The starting design is an antibody Fv that sits against loops and strands of its target, a desulfoferrodoxin ferrous iron-binding domain-containing protein. All structures and binding outcomes here are computed, and none has been checked by experiment.

Target: MANEKDLLAGVNVPEDINNPTDTEKKHLPVIDAHDSASIGEPITVTVEVGKLLKHPNEPAHHIEWLDLYEDKLYLARADFTGGKVNPKVTFEICLKKGGTLRAFACCNLHGVWEGDRKINIV

Starting design: VH: QVQLVQSGAEVKKPGASVKVSCKASGYDFTTGSIHWVRQAPGQGLEWMGYIEPKDGDTKYNEKFRGKATMTSDTSASTAYMELSSLRSDDTAVYYCARRSLLLMNFLYWGQGTTVTVSS VL: DIVMTQSPSTLSASVGDRVTITCKASQDISDWLAWYQQKPGKAPKLLISDADNLLSGVPSRFSGSGSGTEFTLTISSLQPDDFATYFCQQDYIDPRTFGQGTKLEIK

Modelled complex:
Amino acid sequence: MANEKDLLAGVNVPEDINNPTDTEKKHLPVIDAHDSASIGEPITVTVEVGKLLKHPNEPAHHIEWLDLYEDKLYLARADFTGGKVNPKVTFEICLKKGGTLRAFACCNLHGVWEGDRKINIV
Amino acid sequence: QVQLVQSGAEVKKPGASVKVSCKASGYDFTTGSIHWVRQAPGQGLEWMGYIEPKDGDTKYNEKFRGKATMTSDTSASTAYMELSSLRSDDTAVYYCARRSLLLMNFLYWGQGTTVTVSS
Amino acid sequence: DIVMTQSPSTLSASVGDRVTITCKASQDISDWLAWYQQKPGKAPKLLISDADNLLSGVPSRFSGSGSGTEFTLTISSLQPDDFATYFCQQDYIDPRTFGQGTKLEIK
């Protein structure tokens, strides 16, 4: 089988961030936050899977959880009951250094997916 | 399809004000910010600031503080920029712009609104 | 403010030429740089994100490179549709700033 990607082999990222596939659109966590932020002040960050293209949400096929990081610093995690909770979470956080927010989300069938968001520091 | 459609050209006298609109469609208007960029005749592009429609929060380039006021109306999916105390050097094309959900750069632009300030 | 300086300001070239436009940042901006194309009377069009990521639908003759303080936009074989003004933009620190532009003209 030529070049079929094993979605369970590791963290999945888009092959081309500027032109994601349908599979990538369904699984990529999208991070919504203000485009600029001040270090040490509370900011609101919403992470949603299925924003680009809707992901199934039923007990047999759903997004199980997502994590949020500031670069390599773990911030928070949400777990989702399949079929009952949409994979969209809003966090209130304070940035320590700024840079890139990273979200990781797990589909029970298609593995873990990373979505990133750069935030301008004021 | 994400679209940003701006109000039409304006001709104003010095001292007047003008309010440019930017109507958004094809996405959830409360996700992400609307940025404003100006371009004086024959000149480059200048970032003016943005508004976050979700909560009305704004960030201004200091150069335009006091000149521009950015607002939005989520029920109309429309962002606004008002320029006050117009002077001839405010003559420019004013664009609204938005990043995509995956890129931080301006993927989507309005068609531009020409504001001409002359006596 | 981060000053973005493009060179040259104007470039005359013929169809089929390879052209290179340079953008220099006044401080390190990592790869947080975009390239836009603008034709008269039109809004800018995003060509390249993150210094070297070509947007979908942009011809493969366009490429970007660089990191830190120096960046280039290259058109490998110039086509009639490519005569336009090109801007770089940093999105690393507010205020976001653009280069002054490079006008690419037919020779």

Numbering is sequential along each chain rather than by an antibody scheme. Binder residues are marked heavy or light, and the rest are the target's. CDR-H1 and CDR-H2 meet Asp32, His34, Asp35 and Ser36, while CDR-H3 leucines lie against Ile17, Lys51 and Leu52. The light chain surrounds Lys118 and reaches Asn120. Each mutant is made from the baseline, the best design so far.

Problem: What does heavy R99I/L101Y do in CDR-H3?

Solution: It is predicted to weaken binding greatly. Heavy Arg99 rests against Arg117 despite their like charges, and heavy Leu101 against Lys51 and Leu52. The mutant cannot be placed reliably, so contacts cannot explain the loss.

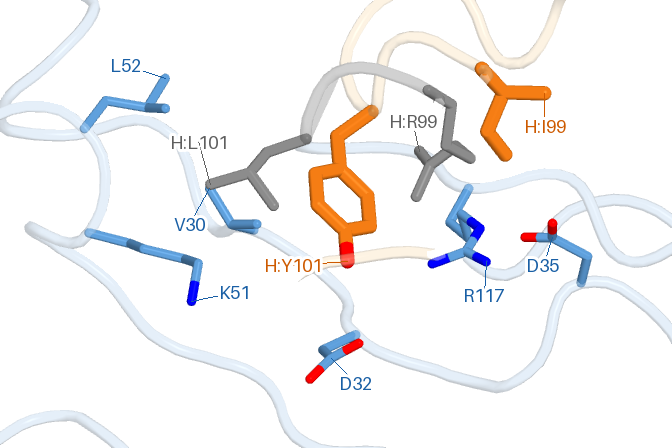
Heavy R99I/L101Y near Lys51, Leu52 and Arg117, with old side chains gray, new ones orange and target residues blue. Here and below, any dashes link polar atoms that lie close in one sampled model; the description keeps to bonds found in a majority of the models.

Problem: How does heavy Y50Q fare with light W32S?

Solution: This is expected to be a weaker binder. Heavy Tyr50 covers Asp35 and Ser36, and light Trp32 lies against Lys118. Their replacements hydrogen-bond to Ser36 and Lys118 respectively, apparently too little to repay the lost aromatic packing.

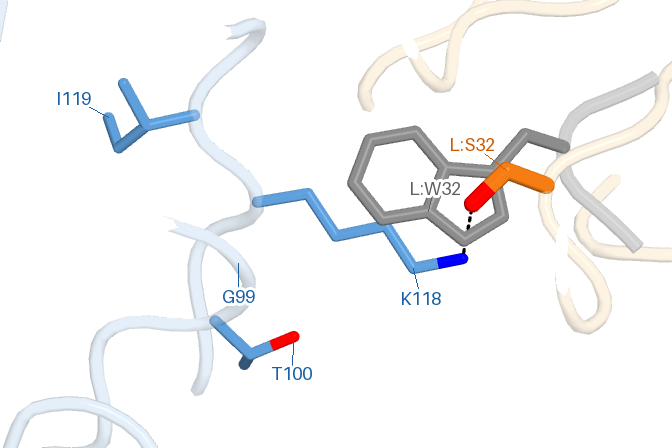
Light W32S beside Lys118 and Ile119.

Problem: What about light W32Q/D94Y?

Solution: Predicted binding is about the same, and the baseline stays. Light Gln32 still lies against Lys118. In CDR-L3, light Tyr94 trades a hydrogen bond with Ser36 for one with Asp35 and packs against both and Asn120. Gains and losses may cancel.

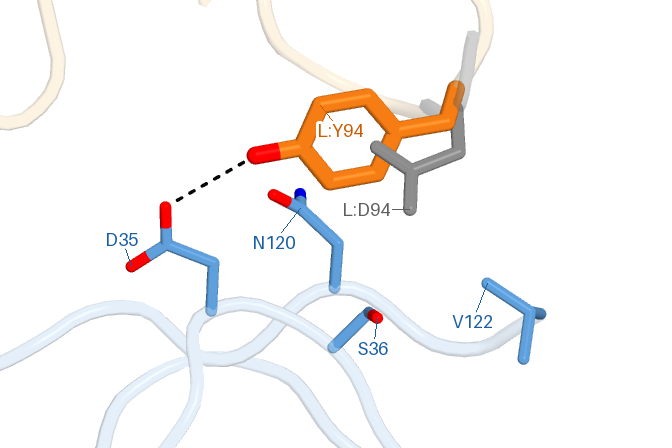
Light D94Y among Asp35, Ser36 and Asn120.

Problem: What follows from heavy E52L with light S49N?

Solution: Expected binding hardly moves, so neither is kept. Heavy Leu52 still touches His34 but sheds both a charge repulsion with Asp35 and a hydrogen bond to its backbone, plausibly an even trade. Light position 49, in the framework, makes no lasting contact either way.

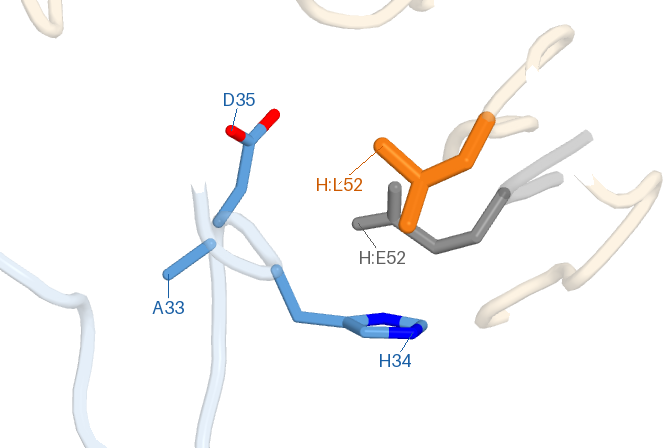
Heavy E52L beside His34 and Asp35.

Problem: How does heavy S33F/L103I compare?

Solution: A far weaker binder is expected. Heavy Ser33 hydrogen-bonds to Asp35, and heavy Leu103 touches Ile17. Phenylalanine may be too bulky for the serine's place, but the mutant yields no trustworthy structure to confirm this.

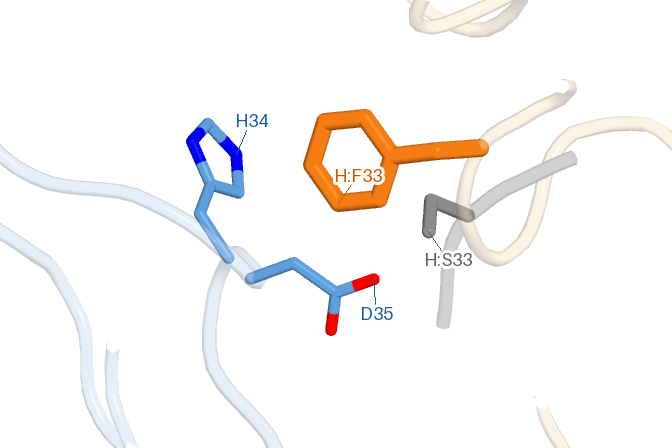
Heavy S33F near His34 and Asp35.

Problem: What happens with heavy D28Y and light S56I?

Solution: The pair is predicted to weaken binding. Heavy Tyr28 gives up the aspartate's salt bridge to Lys51. Light Ile56 gains packing against Asp16, which seemingly cannot replace the charge pair.

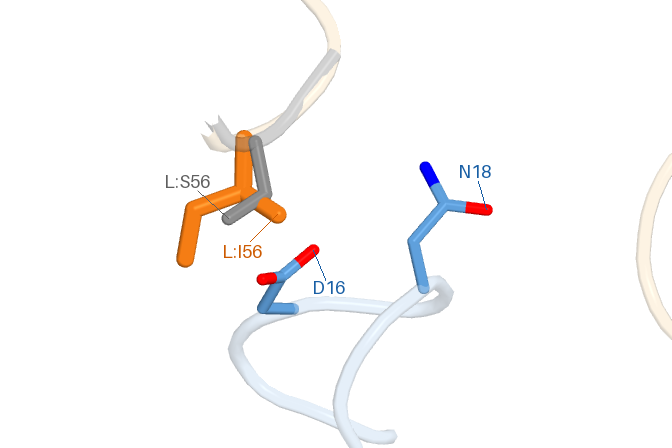
Light S56I near Asp16 and Asn18, with the old binder laid onto the new pose.

Problem: Where does heavy T31D/D57A lead?

Solution: It is predicted to strengthen binding and becomes the baseline. In CDR-H1, heavy Thr31 only grazes Lys51, whereas aspartate forms a salt bridge with it. Heavy Ala57 largely lets go of His34. The bridge is a likely contributor, though the substitutions are not tested apart.

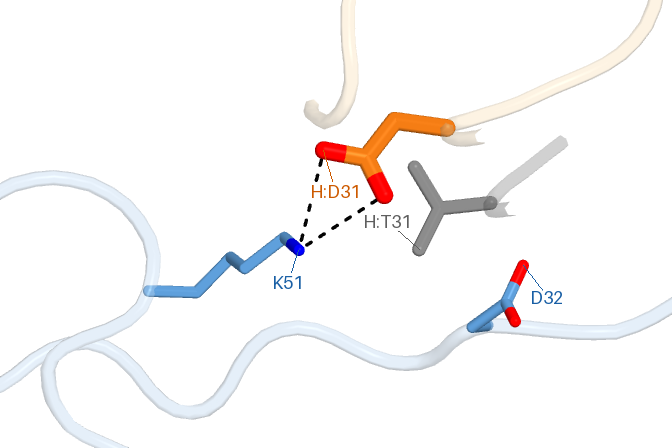
Heavy T31D beside Asp32 and Lys51.

Problem: What is the effect of light L55Q/D94N?

Solution: This mutant is expected to be a stronger binder, and both substitutions carry forward. Light Gln55 hydrogen-bonds to Asn18, where leucine only packed. Light Asn94 keeps the baseline's bonds to Ser36 and Asn120 and adds backbone bonds with Asn120 and Ile121. Neutral amides, able to donate and accept hydrogen bonds, may suit these polar loops.

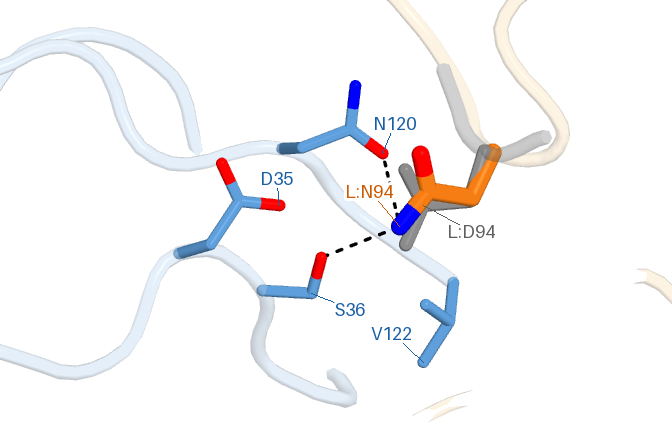
Light D94N near Ser36, Asn120 and Val122.

Problem: And heavy L101Q with light N94S?

Solution: Binding is predicted to weaken. Heavy Leu101 now lies against Val30, Asp32 and Lys51; glutamine hydrogen-bonds to Asp32 and Arg117 but leaves Val30 and Lys51. Light Ser94 retains only the backbone bond to Ile121. Either loss could matter.

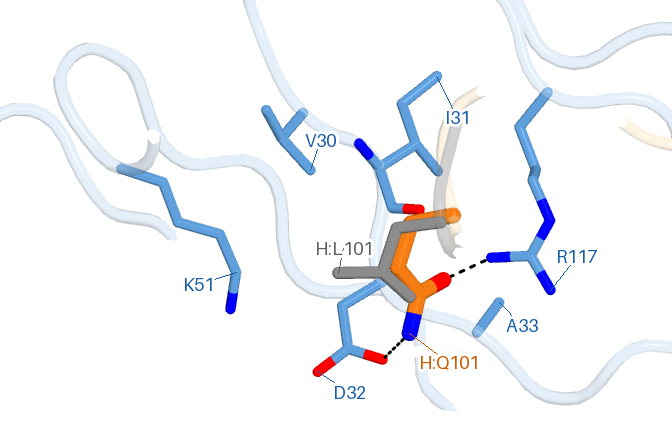
Heavy L101Q among Val30, Asp32, Lys51 and Arg117.

Problem: What does heavy K54Q/L101I change?

Solution: It is expected to be a much weaker binder. Heavy Gln54 loses the salt bridge to Asp32. Heavy Ile101 keeps leucine's packing partners, but the backbone bonds from heavy positions 100 and 101 to Arg117 disappear, perhaps because isoleucine branches close to the main chain.

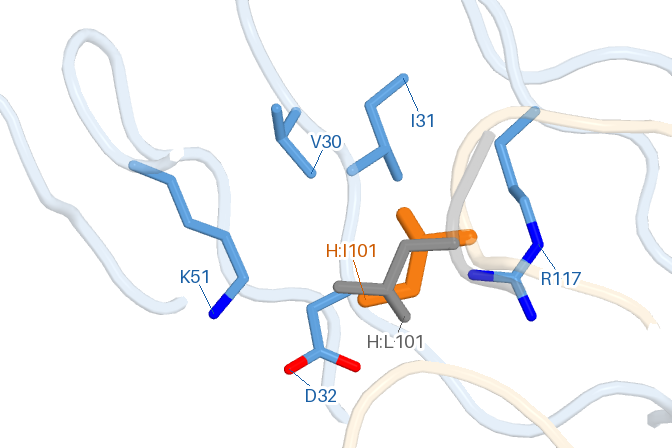
Heavy L101I near Val30, Asp32 and Arg117.

Problem: How does heavy K59R do with light Y92R?

Solution: Together they are predicted to strengthen binding, giving a new baseline. Heavy Arg59 keeps lysine's contact with Val122, adds Ser36 and forms a salt bridge with Glu41, probably helped by its longer reach. Light Arg92 bonds backbone to backbone with Ile121, which tyrosine only brushed.

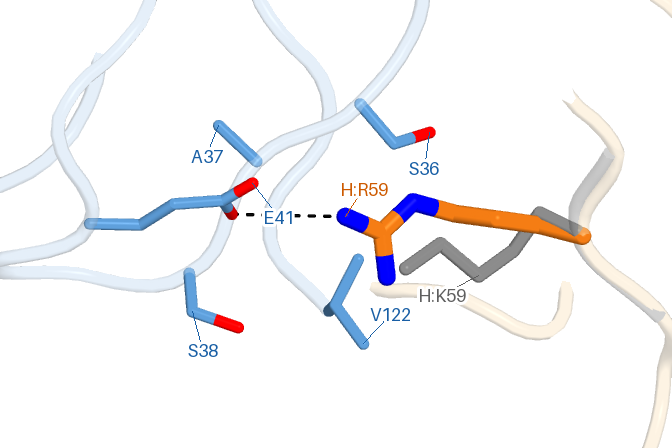
Heavy K59R beside Ser36, Glu41 and Val122.

Problem: What comes of heavy S33L/L101Y?

Solution: Predicted binding weakens sharply. Heavy Ser33 sits at the edge of Asp35, and heavy Leu101 fits against Val30, Asp32 and Lys51. Larger side chains may crowd both sites, although no dependable pose emerges to show it.

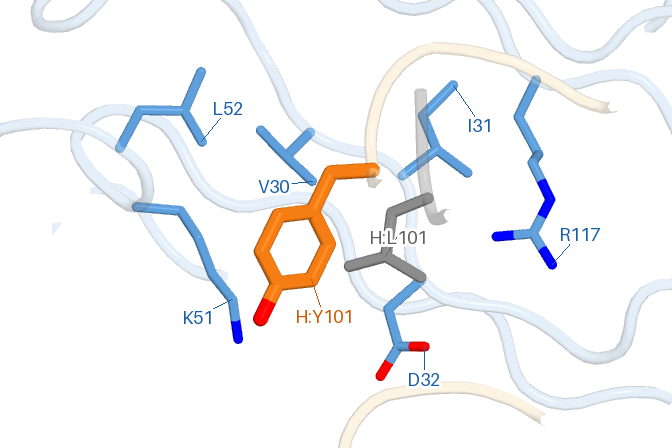
Heavy L101Y near Val30, Asp32 and Lys51.

Problem: What of heavy R59F/L101Y?

Solution: This too is expected to be a far weaker binder. Heavy Phe59 touches Val122 but cannot pair with Glu41. Heavy Tyr101 hydrogen-bonds to Asp32 yet loses Lys51 and the backbone bond to Arg117. Every mutant with this tyrosine fares badly, though it never appears alone.

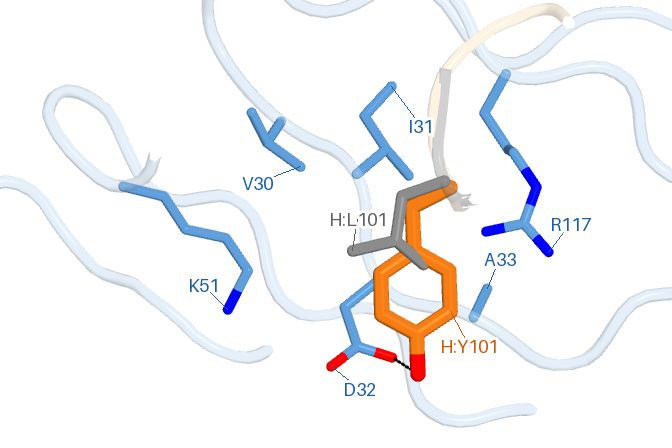
Heavy L101Y among Val30, Asp32, Lys51 and Arg117.

Problem: How do heavy D31E and light R92Q affect the design?

Solution: They are predicted to weaken binding. Heavy Glu31 retains the Lys51 salt bridge, and light Gln92 the backbone bond to Ile121. Light Trp32 slips off Ile119, but otherwise the contacts explain little.

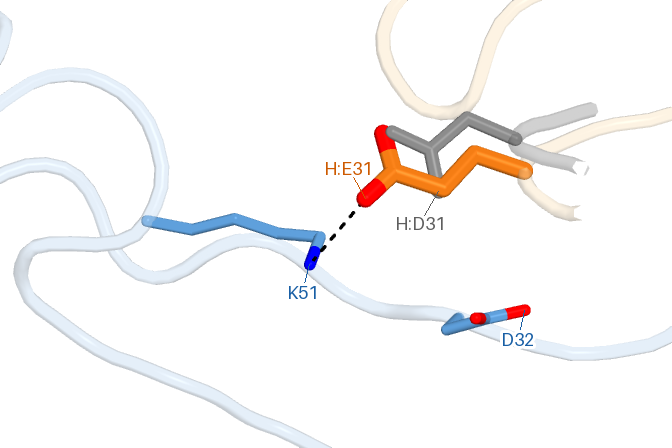
Heavy D31E beside Asp32 and Lys51.

Problem: What does light R92L/R96H do in CDR-L3?

Solution: A weaker binder is expected. Light Leu92 keeps the backbone bond and adds packing against Ile121. Light His96, shorter than arginine and mostly neutral, exchanges a salt bridge with Asp35 for a hydrogen bond to Asn120. The bridge from heavy Arg59 to Glu41 also goes.

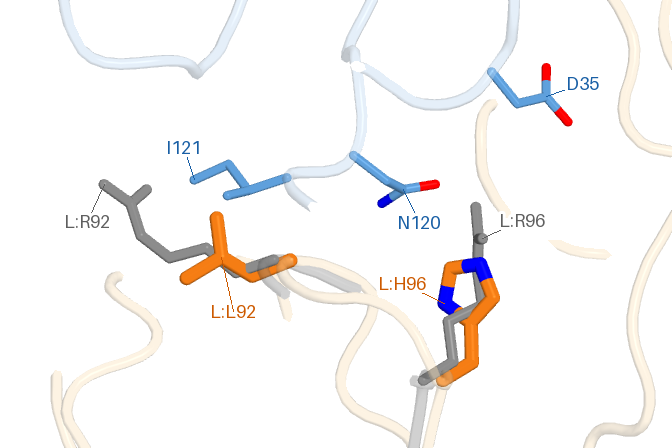
Light R92L/R96H near Asp35, Asn120 and Ile121.

Problem: And light S56H/R96H?

Solution: This pair is also predicted to weaken binding. Light His56 loses serine's hydrogen bond to Asp16, and the same salt bridges to Asp35 and Glu41 vanish. That repetition points toward light R96H without isolating it.

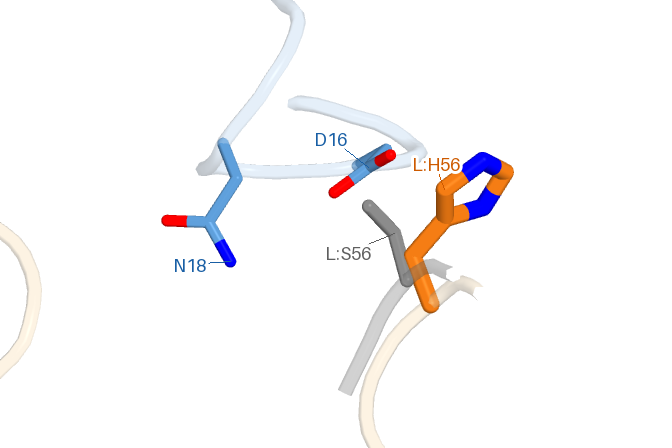
Light S56H beside Asp16 and Asn18.

The best design in the series carries heavy T31D/D57A/K59R and light L55Q/Y92R/D94N. Its interface is confidently modelled, and it is expected to be a far stronger binder than the start.

Final design: VH: QVQLVQSGAEVKKPGASVKVSCKASGYDFTDGSIHWVRQAPGQGLEWMGYIEPKDGATRYNEKFRGKATMTSDTSASTAYMELSSLRSDDTAVYYCARRSLLLMNFLYWGQGTTVTVSS VL: DIVMTQSPSTLSASVGDRVTITCKASQDISDWLAWYQQKPGKAPKLLISDADNLQSGVPSRFSGSGSGTEFTLTISSLQPDDFATYFCQQDRINPRTFGQGTKLEIK

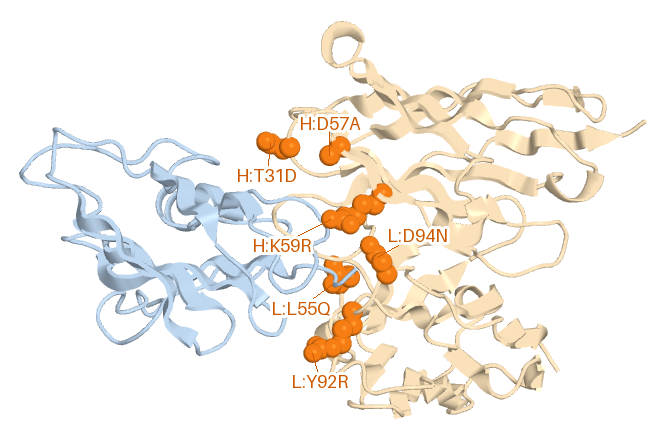
The final complex, with the target pale blue, the binder pale orange and side chains that differ from the start as orange spheres.

Against this target, the predictions favor matched charges: heavy Asp31 for Lys51, heavy Lys54 for Asp32, heavy Arg59 for Glu41, heavy Arg99 and light Arg96 for Asp35, and light Asp31 and light Asp50 for Lys118. They favor amides at light positions 55 and 94, facing Asn18 and Asn120, and packing from heavy Tyr50, light Trp32 and heavy Leu101, whose backbone also holds Arg117.

With the caution that every substitution comes paired with another, the predictions argue against bulk at heavy position 33, replacing heavy Leu101, shrinking both aromatics together, and trading salt bridges for packing or neutral hydrogen bonds.